# Designing a minibinder for cytokinin riboside 5'-monophosphate phosphoribohydrolase

The target is cytokinin riboside 5'-monophosphate phosphoribohydrolase, an enzyme from Bacilli.

Target sequence: MKRIAVYCGASTGDSEVYINATKKLASWLVEHDLQLIYGGGGVGLMGILSDQVLSEGGKVHGVTTKQLVARGAESPRLKELSDLTVTDNMSARKAEMMNISNGCIALPGGIGTLEEITQAFSWARLGDNPNPCVFYNVNGYYDPLAEMFDKMTSEGFLTPEDRKKVLFSDSLDEIYKFMSTYVPPRVREYK

Starting 92-residue minibinder: DKEREAALFKIFKIFLQEKKNTGKKLLEFKNKVGLSKEQYEIFQKHYRDAYKAFKAAGGKLSDEEIKKYVAALAKELADEGVSAADLEKFLN

Backbone model:
């Protein structure tokens, strides 16, 4: 496990706890010699995450689109990164982030964050993503979603086996153990 | 080699003590010195190791400890063609 995609919001939220957890996640990446793969944004939790990783000597790989680059220097730091991928569109950006990473973590965020992490999990169930998916459940932010995943399981829309392949946790030690010991779902030939 | 070590020691002291926009300032350092991707990755590895030790020690690292990381780094950067003059571009 060498490269972690982190999905997060373009805002910081309404509490300092999200900023502090973002800095803790950045330090955790550096402590475990993990490279950050992120969407390239310079604002909100994205900006805090990338700056903290760089400040600790960690490696950062940004993935952006031609459209975001063409709108000007929204993040001049992004153009100066030694590891930058520019894709044709947002769909290609999501695919690239997943393909170059060994796992993904969602920090608190909005609809875009949810779309990114749930797409990664959906592809894991189909055998197209061999990598672990984790929600970093800071301040209980993802508790309602975890309840929904449990409801999907109890109502027969998500198997118990597949439910075990995604983690909701506020413990970085638990997250590391889950991701480093992850075994992808078995591909079934007669589903 | 001593000139490279002296420059790198000052650079490490600056960044280990820096509290604001350190990631941005590290990228400015890379660009101002003109480090290639490979040269900067060598710097990052040694700086990261020093930073881990600095953090583990409660935000302190002695000059002697910093010099150990810097000596190893100075040798590797010299092998990659980075001069003391290159490094001093940042310190001006």
């Amino acid at each position: 496990m060498k490269r972690i995609a982190v999905y997060c919001g373009a805002s910081t939220g309404d509490s300092e706890v999200y900023i502090n957890a973002t800095k803790k996640l950045a330090s955790w990446l550096v402590e475990h010699d993990l490279q950050l793969i992120y969407g390239g944004g310079g604002v909100g939790l994205m900006g805090i995450l990338s700056d903290q990783v760089l400040s600790e000597g960690g490696k950062v790989h940004g993935v952006t689109t031609k459209q975001l680059v063409a709108r000007g220097a929204e993040s001049p730091r992004l153009k100066e990164l030694s590891d930058l991928t520019v894709t044709d569109n947002m769909s290609a950006r999501k695919a690239e982030m997943m393909n170059i990473s060994n796992g993904c973590i969602a920090l608190p965020g909005g609809i875009g964050t949810l779309e990114e992490i749930t797409q990664a999990f959906s592809w894991a169930r189909l055998g197209d993503n061999p990598n672990p998916c984790v929600f970093y459940n800071v301040n209980g932010y993802y508790d309602p979603l975890a309840e929904m995943f449990d409801k999907m399981t109890s109502e027969g829309f998500l198997t118990p086996e597949d439910r075990k392949k995604v983690l909701f946790s506020d413990s970085l030690d638990e997250i590391y153990k889950f991701m480093s010991t992850y075994v992808p779902p078995r591909v079934r030939e007669y589903k | 080699d001593k000139e490279r070590e002296a420059a790198l020691f000052k650079i490490f002291k600056i960044f280990l003590q820096e509290k604001k926009n350190t990631g941005k300032k590290l990228l400015e350092f890379k660009n101002k010195v003109g480090l290639s991707k490979e040269q900067y990755e060598i710097f990052q590895k040694h700086y990261r190791d020093a930073y881990k030790a600095f953090k583990a020690a409660g935000g302190k690292l002695s000059d002697e400890e910093i010099k150990k990381y810097v000596a190893a780094l100075a040798k590797e950067l010299a092998d990659e063609g980075v001069s003391a003059a290159d490094l001093e571009k940042f310190l001006n």

The site is a largely polar surface of helices, loops and strands, rich in acidic side chains. Binder helix 2 lies against target D51, L54, S55 and E80, while helix 3 reaches target V30, D33, E56 to K59, and D83. All structures and outcomes here are computed predictions, untested by experiment.

## 1. T22->A and L26->I

What do T22->A and L26->I do in binder helix 2?

They bring a predicted gain, and both are kept. Each position still rests against target S55, while binder L27 shifts from target L81 to E80 and binder Y40 meets target S82. A subtle repacking may be responsible, but neither change can be credited alone.

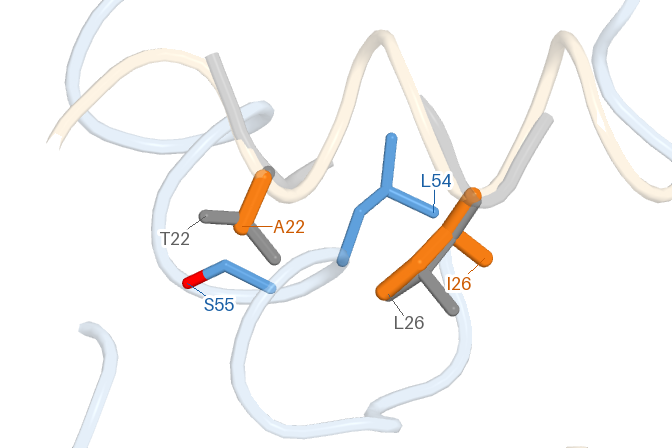
T22->A and L26->I beside target L54 and S55, with old side chains gray, new ones orange and target residues blue. Throughout, dashed lines are the polar contacts of just the one model drawn; only those that persist from model to model count as bonds in the text.

## 2. R48->H and Y51->R

How does helix 3 respond to R48->H and Y51->R?

Computed binding goes down sharply, and neither change stays. Binder R48 had formed a salt bridge with target D33 and a hydrogen bond to the target G57 backbone, while binder Y51 lay against target E56. The variant cannot be placed reliably; histidine may lack the reach and charge to replace arginine.

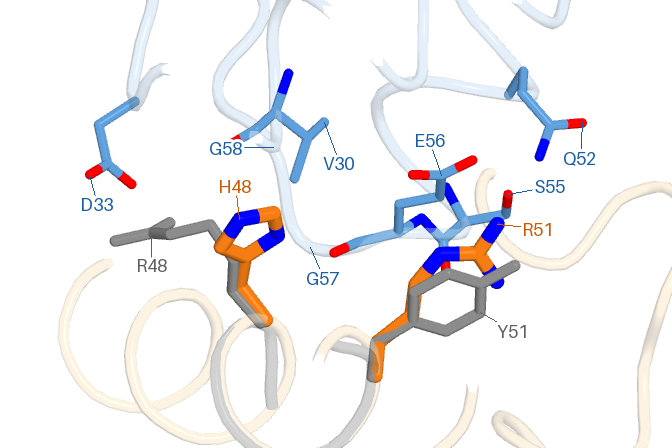
R48->H and Y51->R overlaid on the earlier pose, near target V30, D33, E56 and G57.

## 3. L27->Y and E41->K

What follows from L27->Y in helix 2 and E41->K in helix 3?

A large predicted loss rules out the pair. Binder L27 had nestled among target L54, R77 and E80, where tyrosine may be too bulky. Lysine might have eased repulsion between binder E41 and target D83, but the new binding arrangement is too uncertain to tell.

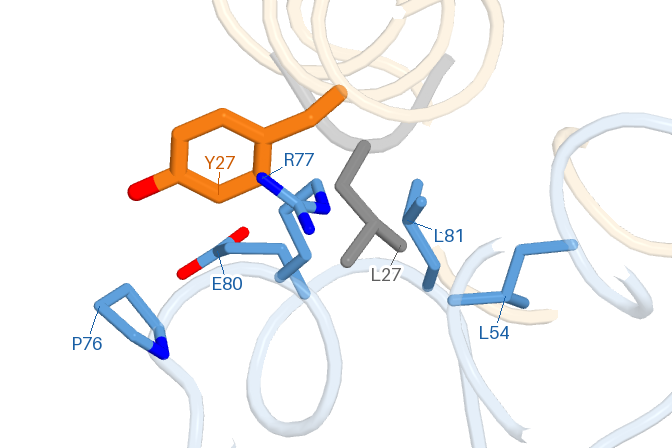
L27->Y among target L54, R77, E80 and L81.

## 4. Y47->S and Y51->N

Where do Y47->S and Y51->N in helix 3 leave the design?

Computed binding falls steeply, so the tyrosines stay. Both had leaned on target E56, and binder Y47 also hydrogen-bonded to the target S55 backbone. No dependable pose emerges, perhaps because short polar side chains cannot cover the same surface.

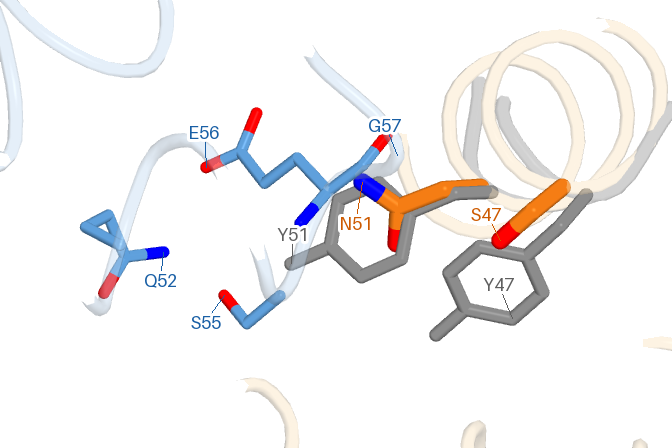
Y47->S and Y51->N overlaid on the earlier pose, near target S55, E56 and G57.

## 5. L27->Q and K37->S

What happens with L27->Q in helix 2 and K37->S in helix 3?

The predicted loss is large, and both are discarded. Glutamine still touches target L54 and E80 but trades target R77 for L81. Serine gives up the salt bridge from binder K37 to target D83. Either poorer hydrophobic packing or the missing charge pair could matter.

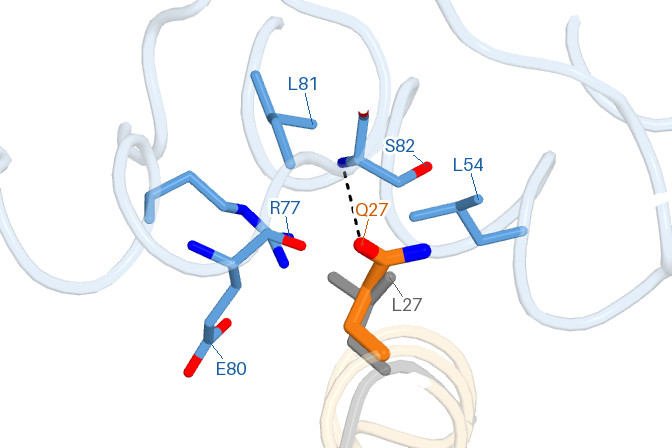
L27->Q beside target L54, R77, E80 and L81.

## 6. N21->G and N31->S

How do N21->G in a binder loop and N31->S in helix 2 fare?

Computed binding goes up, making this the best design so far. Position 21 still only grazes target D51, position 31 still sits against target E80, and binder L27 regains target L81. Glycine may let the loop settle more easily, though the contacts explain little.

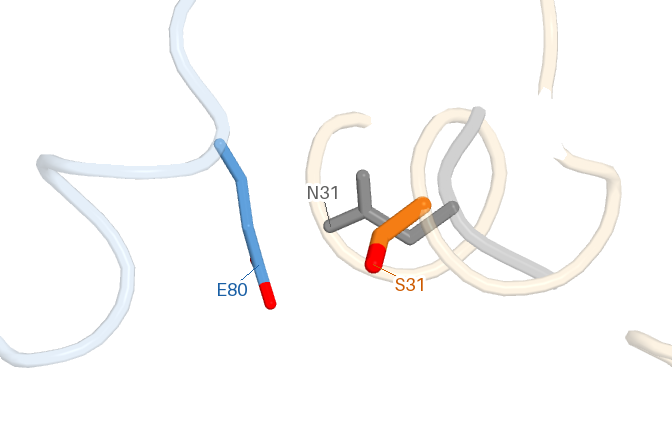
N31->S next to target E80.

## 7. G23->S and Y51->R

What comes of G23->S in helix 2 with Y51->R in helix 3?

The pair causes a large predicted loss and is dropped. Serine hydrogen-bonds to target D51, but the backbone bonds from binder G23 and K24 to that residue disappear. Arginine touches target E56 as tyrosine did. A side chain at position 23 may displace the aspartate from the helix's backbone amides.

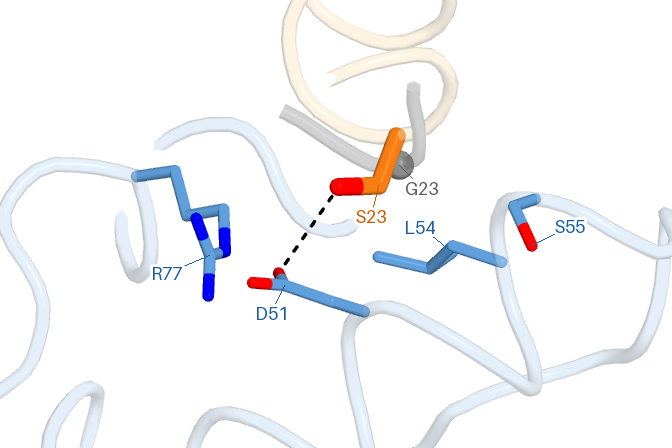
G23->S near target D51, L54 and S55.

## 8. G23->Y and K37->H

Which way does the prediction move with G23->Y in helix 2 and K37->H in helix 3?

Computed binding goes far down, and neither is retained. Tyrosine contacts target D51, L54 and S55, yet binder positions 23 and 24 lose their backbone bonds to target D51. Histidine forfeits the salt bridge to target D83. The added packing apparently cannot compensate.

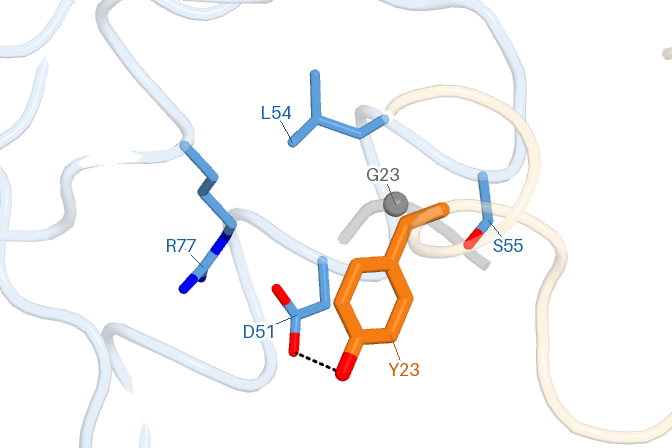
G23->Y near target D51, L54 and S55.

## 9. K30->A and Y47->H

What is the effect of K30->A in helix 2 and Y47->H in helix 3?

It is a predicted loss, so both are set aside. Alanine removes binder K30's hydrogen bond to the target E80 backbone and its contact with target S82. Histidine preserves the bond to the target S55 backbone but leaves target E56. Either change could contribute.

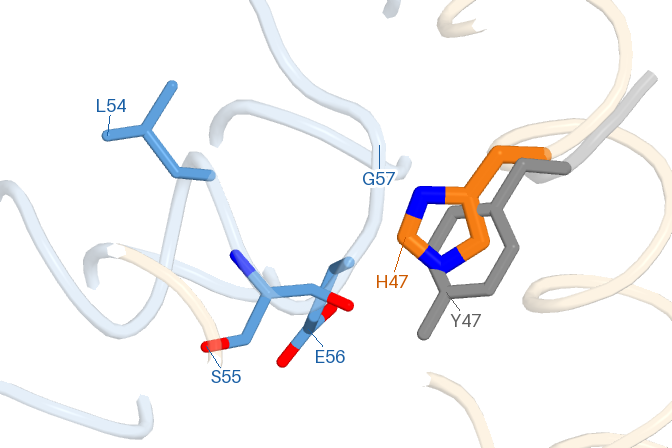
Y47->H beside target S55, E56 and G57.

## 10. I26->L and Q44->A

How does the binder take I26->L in helix 2 and Q44->A in helix 3?

Computed binding drops heavily, and the pair is rejected. Leucine still meets target S55, but alanine cannot make binder Q44's hydrogen bond to the target G58 backbone. Binder G23 and K24 also release target D51, suggesting that helix 2 shifts.

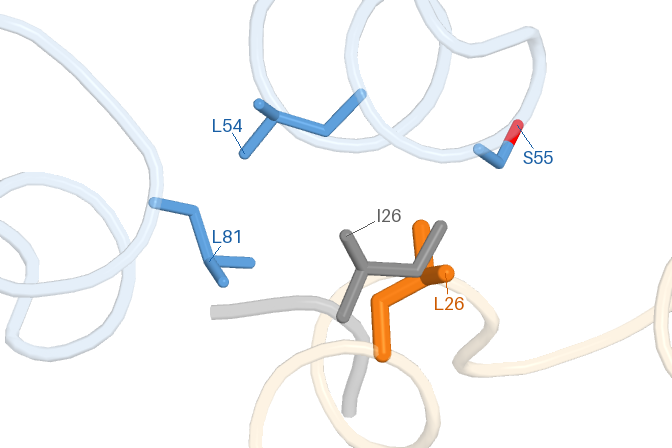
I26->L near target L54, S55 and L81.

## 11. I26->R and Y47->R

What results from I26->R in helix 2 and Y47->R in helix 3?

A large predicted loss results, and neither carries forward. Both original side chains had engaged target S55, and the variant's placement is uncertain. Long, charged side chains may fit this close-packed patch poorly, despite the acidic residues nearby.

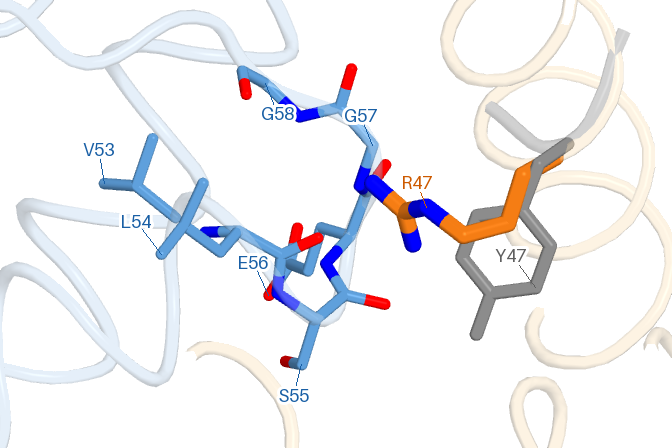
Y47->R overlaid on the earlier pose, near target S55, E56 and G57.

## 12. K24->P and Y51->R

What do K24->P in helix 2 and Y51->R in helix 3 produce?

They send computed binding sharply down and are discarded. Proline touches target D51 and R77 but has no amide hydrogen to donate, and both binder backbone bonds to target D51 vanish. That is a plausible cause, although arginine, still against target E56, may share the blame.

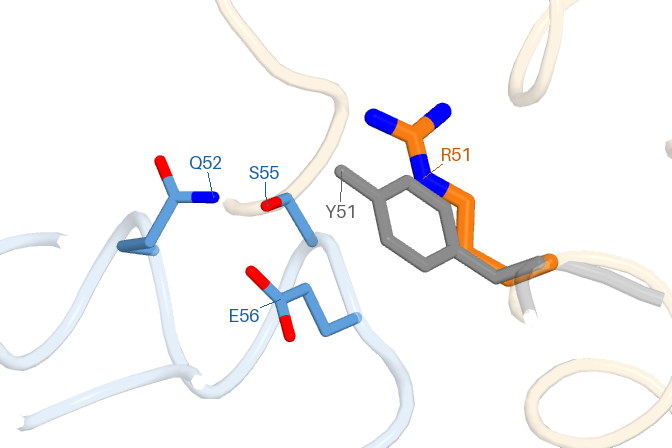
Y51->R beside target Q52, S55 and E56.

## 13. Y40->F and A78->S

How do Y40->F in helix 3 and A78->S in helix 4 compare with the best design so far?

They give a predicted gain, and both carry forward. Phenylalanine only brushes target S82, where tyrosine had rested, and binder position 78 has no lasting target contact before or after. Binder E41 gains packing against target K59, but the contacts offer no clear explanation.

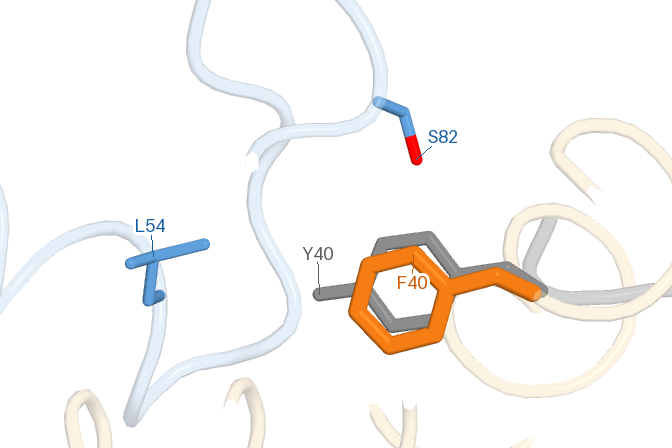
Y40->F near target L54 and S82.

## 14. K20->E and K24->R

What happens when K20->E in the loop accompanies K24->R in helix 2?

Computed binding is essentially unchanged, and the pair is not adopted. Arginine keeps the backbone bond to target D51 and adds a salt bridge, while position 20 loses its faint contact with that aspartate. The effects may cancel, or both may be small.

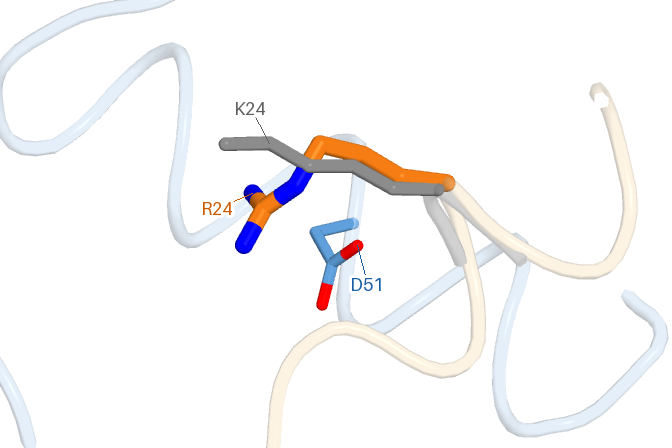
K24->R next to target D51.

## 15. G23->R and F40->H

Where do G23->R in helix 2 and F40->H in helix 3 lead?

They lead to a large predicted loss and are dropped. No trustworthy pose remains to inspect. Binder G23 had bonded to target D51 through its backbone, whereas binder F40 only skimmed target S82, so crowding by arginine seems the likelier cause.

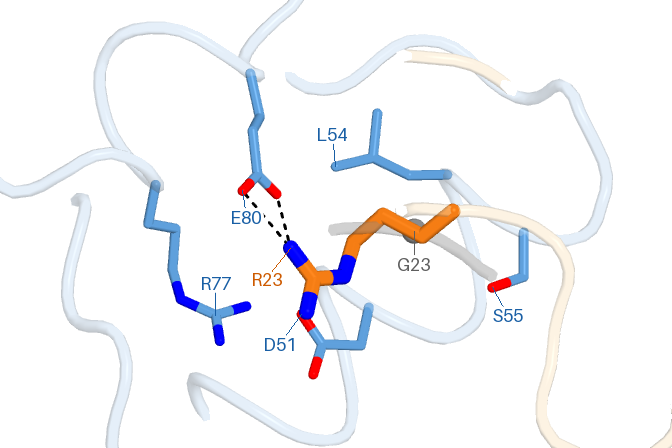
G23->R among target D51, L54, S55 and R77.

## 16. G21->N and Q44->A

How does the design fare with G21->N in the loop and Q44->A in helix 3?

Computed binding goes down greatly, so neither stays. Position 21 remains at the fringe of target D51. Alanine again removes the hydrogen bond to target G58, and binder E41 loses packing against target K59. The repeat implicates Q44->A without isolating it.

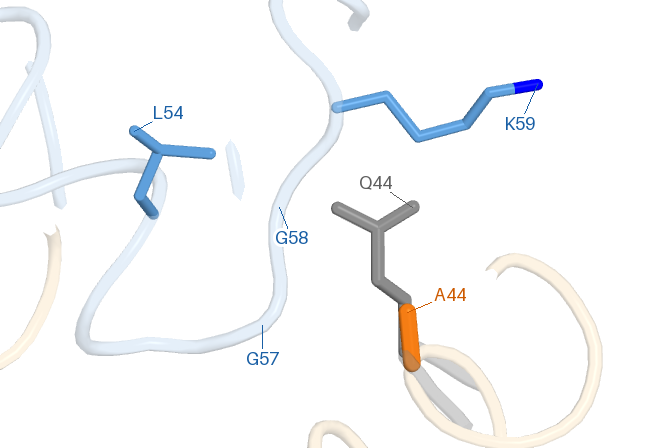
Q44->A beside target G57, G58 and K59.

## 17. I26->Q and E41->K

What follows from I26->Q in helix 2 and E41->K in helix 3?

The predicted loss is large, and both are rejected. Binder I26 had rested on target S55, and binder E41 had formed a salt bridge with target K59. Lysine could turn that attraction into repulsion, though the variant cannot be positioned well enough to check.

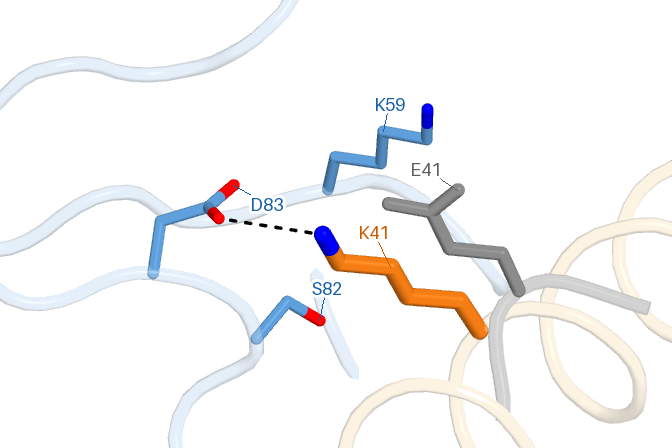
E41->K near target K59, S82 and D83.

## What this target wants from a binder

Design 13 is the best overall, carrying N21->G, T22->A, L26->I, N31->S, Y40->F and A78->S. It has a confidently modelled interface and a large predicted gain over the start.

Final sequence: DKEREAALFKIFKIFLQEKKGAGKKILEFKSKVGLSKEQFEIFQKHYRDAYKAFKAAGGKLSDEEIKKYVAALAKELSDEGVSAADLEKFLN

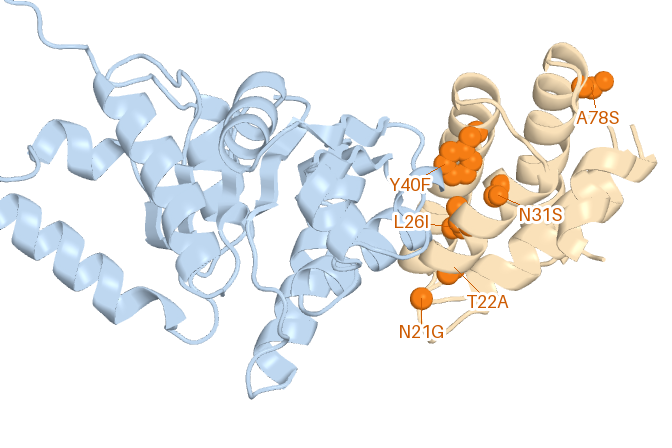
The final complex, with the target pale blue, the binder pale orange and side chains that differ from the start as orange spheres.

Because the changes come in pairs, preferences at single positions are inferences. On binder helix 2, the predictions favor glycine at 23 and a free backbone amide at 24, from lysine or arginine, facing target D51. They favor aliphatic side chains at 22, 26 and 27 around target L54 and S55, with lysine at 30 and serine at 31 meeting target E80.

On helix 3, they favor matched charges: binder K37 with target D83, and binder E41 with target K59. Binder Q44, Y47 and R48 supply side chains long enough to hydrogen-bond to the target backbone at G58, S55 and G57, respectively, and tyrosine at 51 covers target E56.

The predictions argue against any side chain at binder position 23, proline at 24, polar replacements at 26 or 27, charge reversal at 41, shorter side chains at 37, 44, 47 or 48, and arginine at 47 or 51.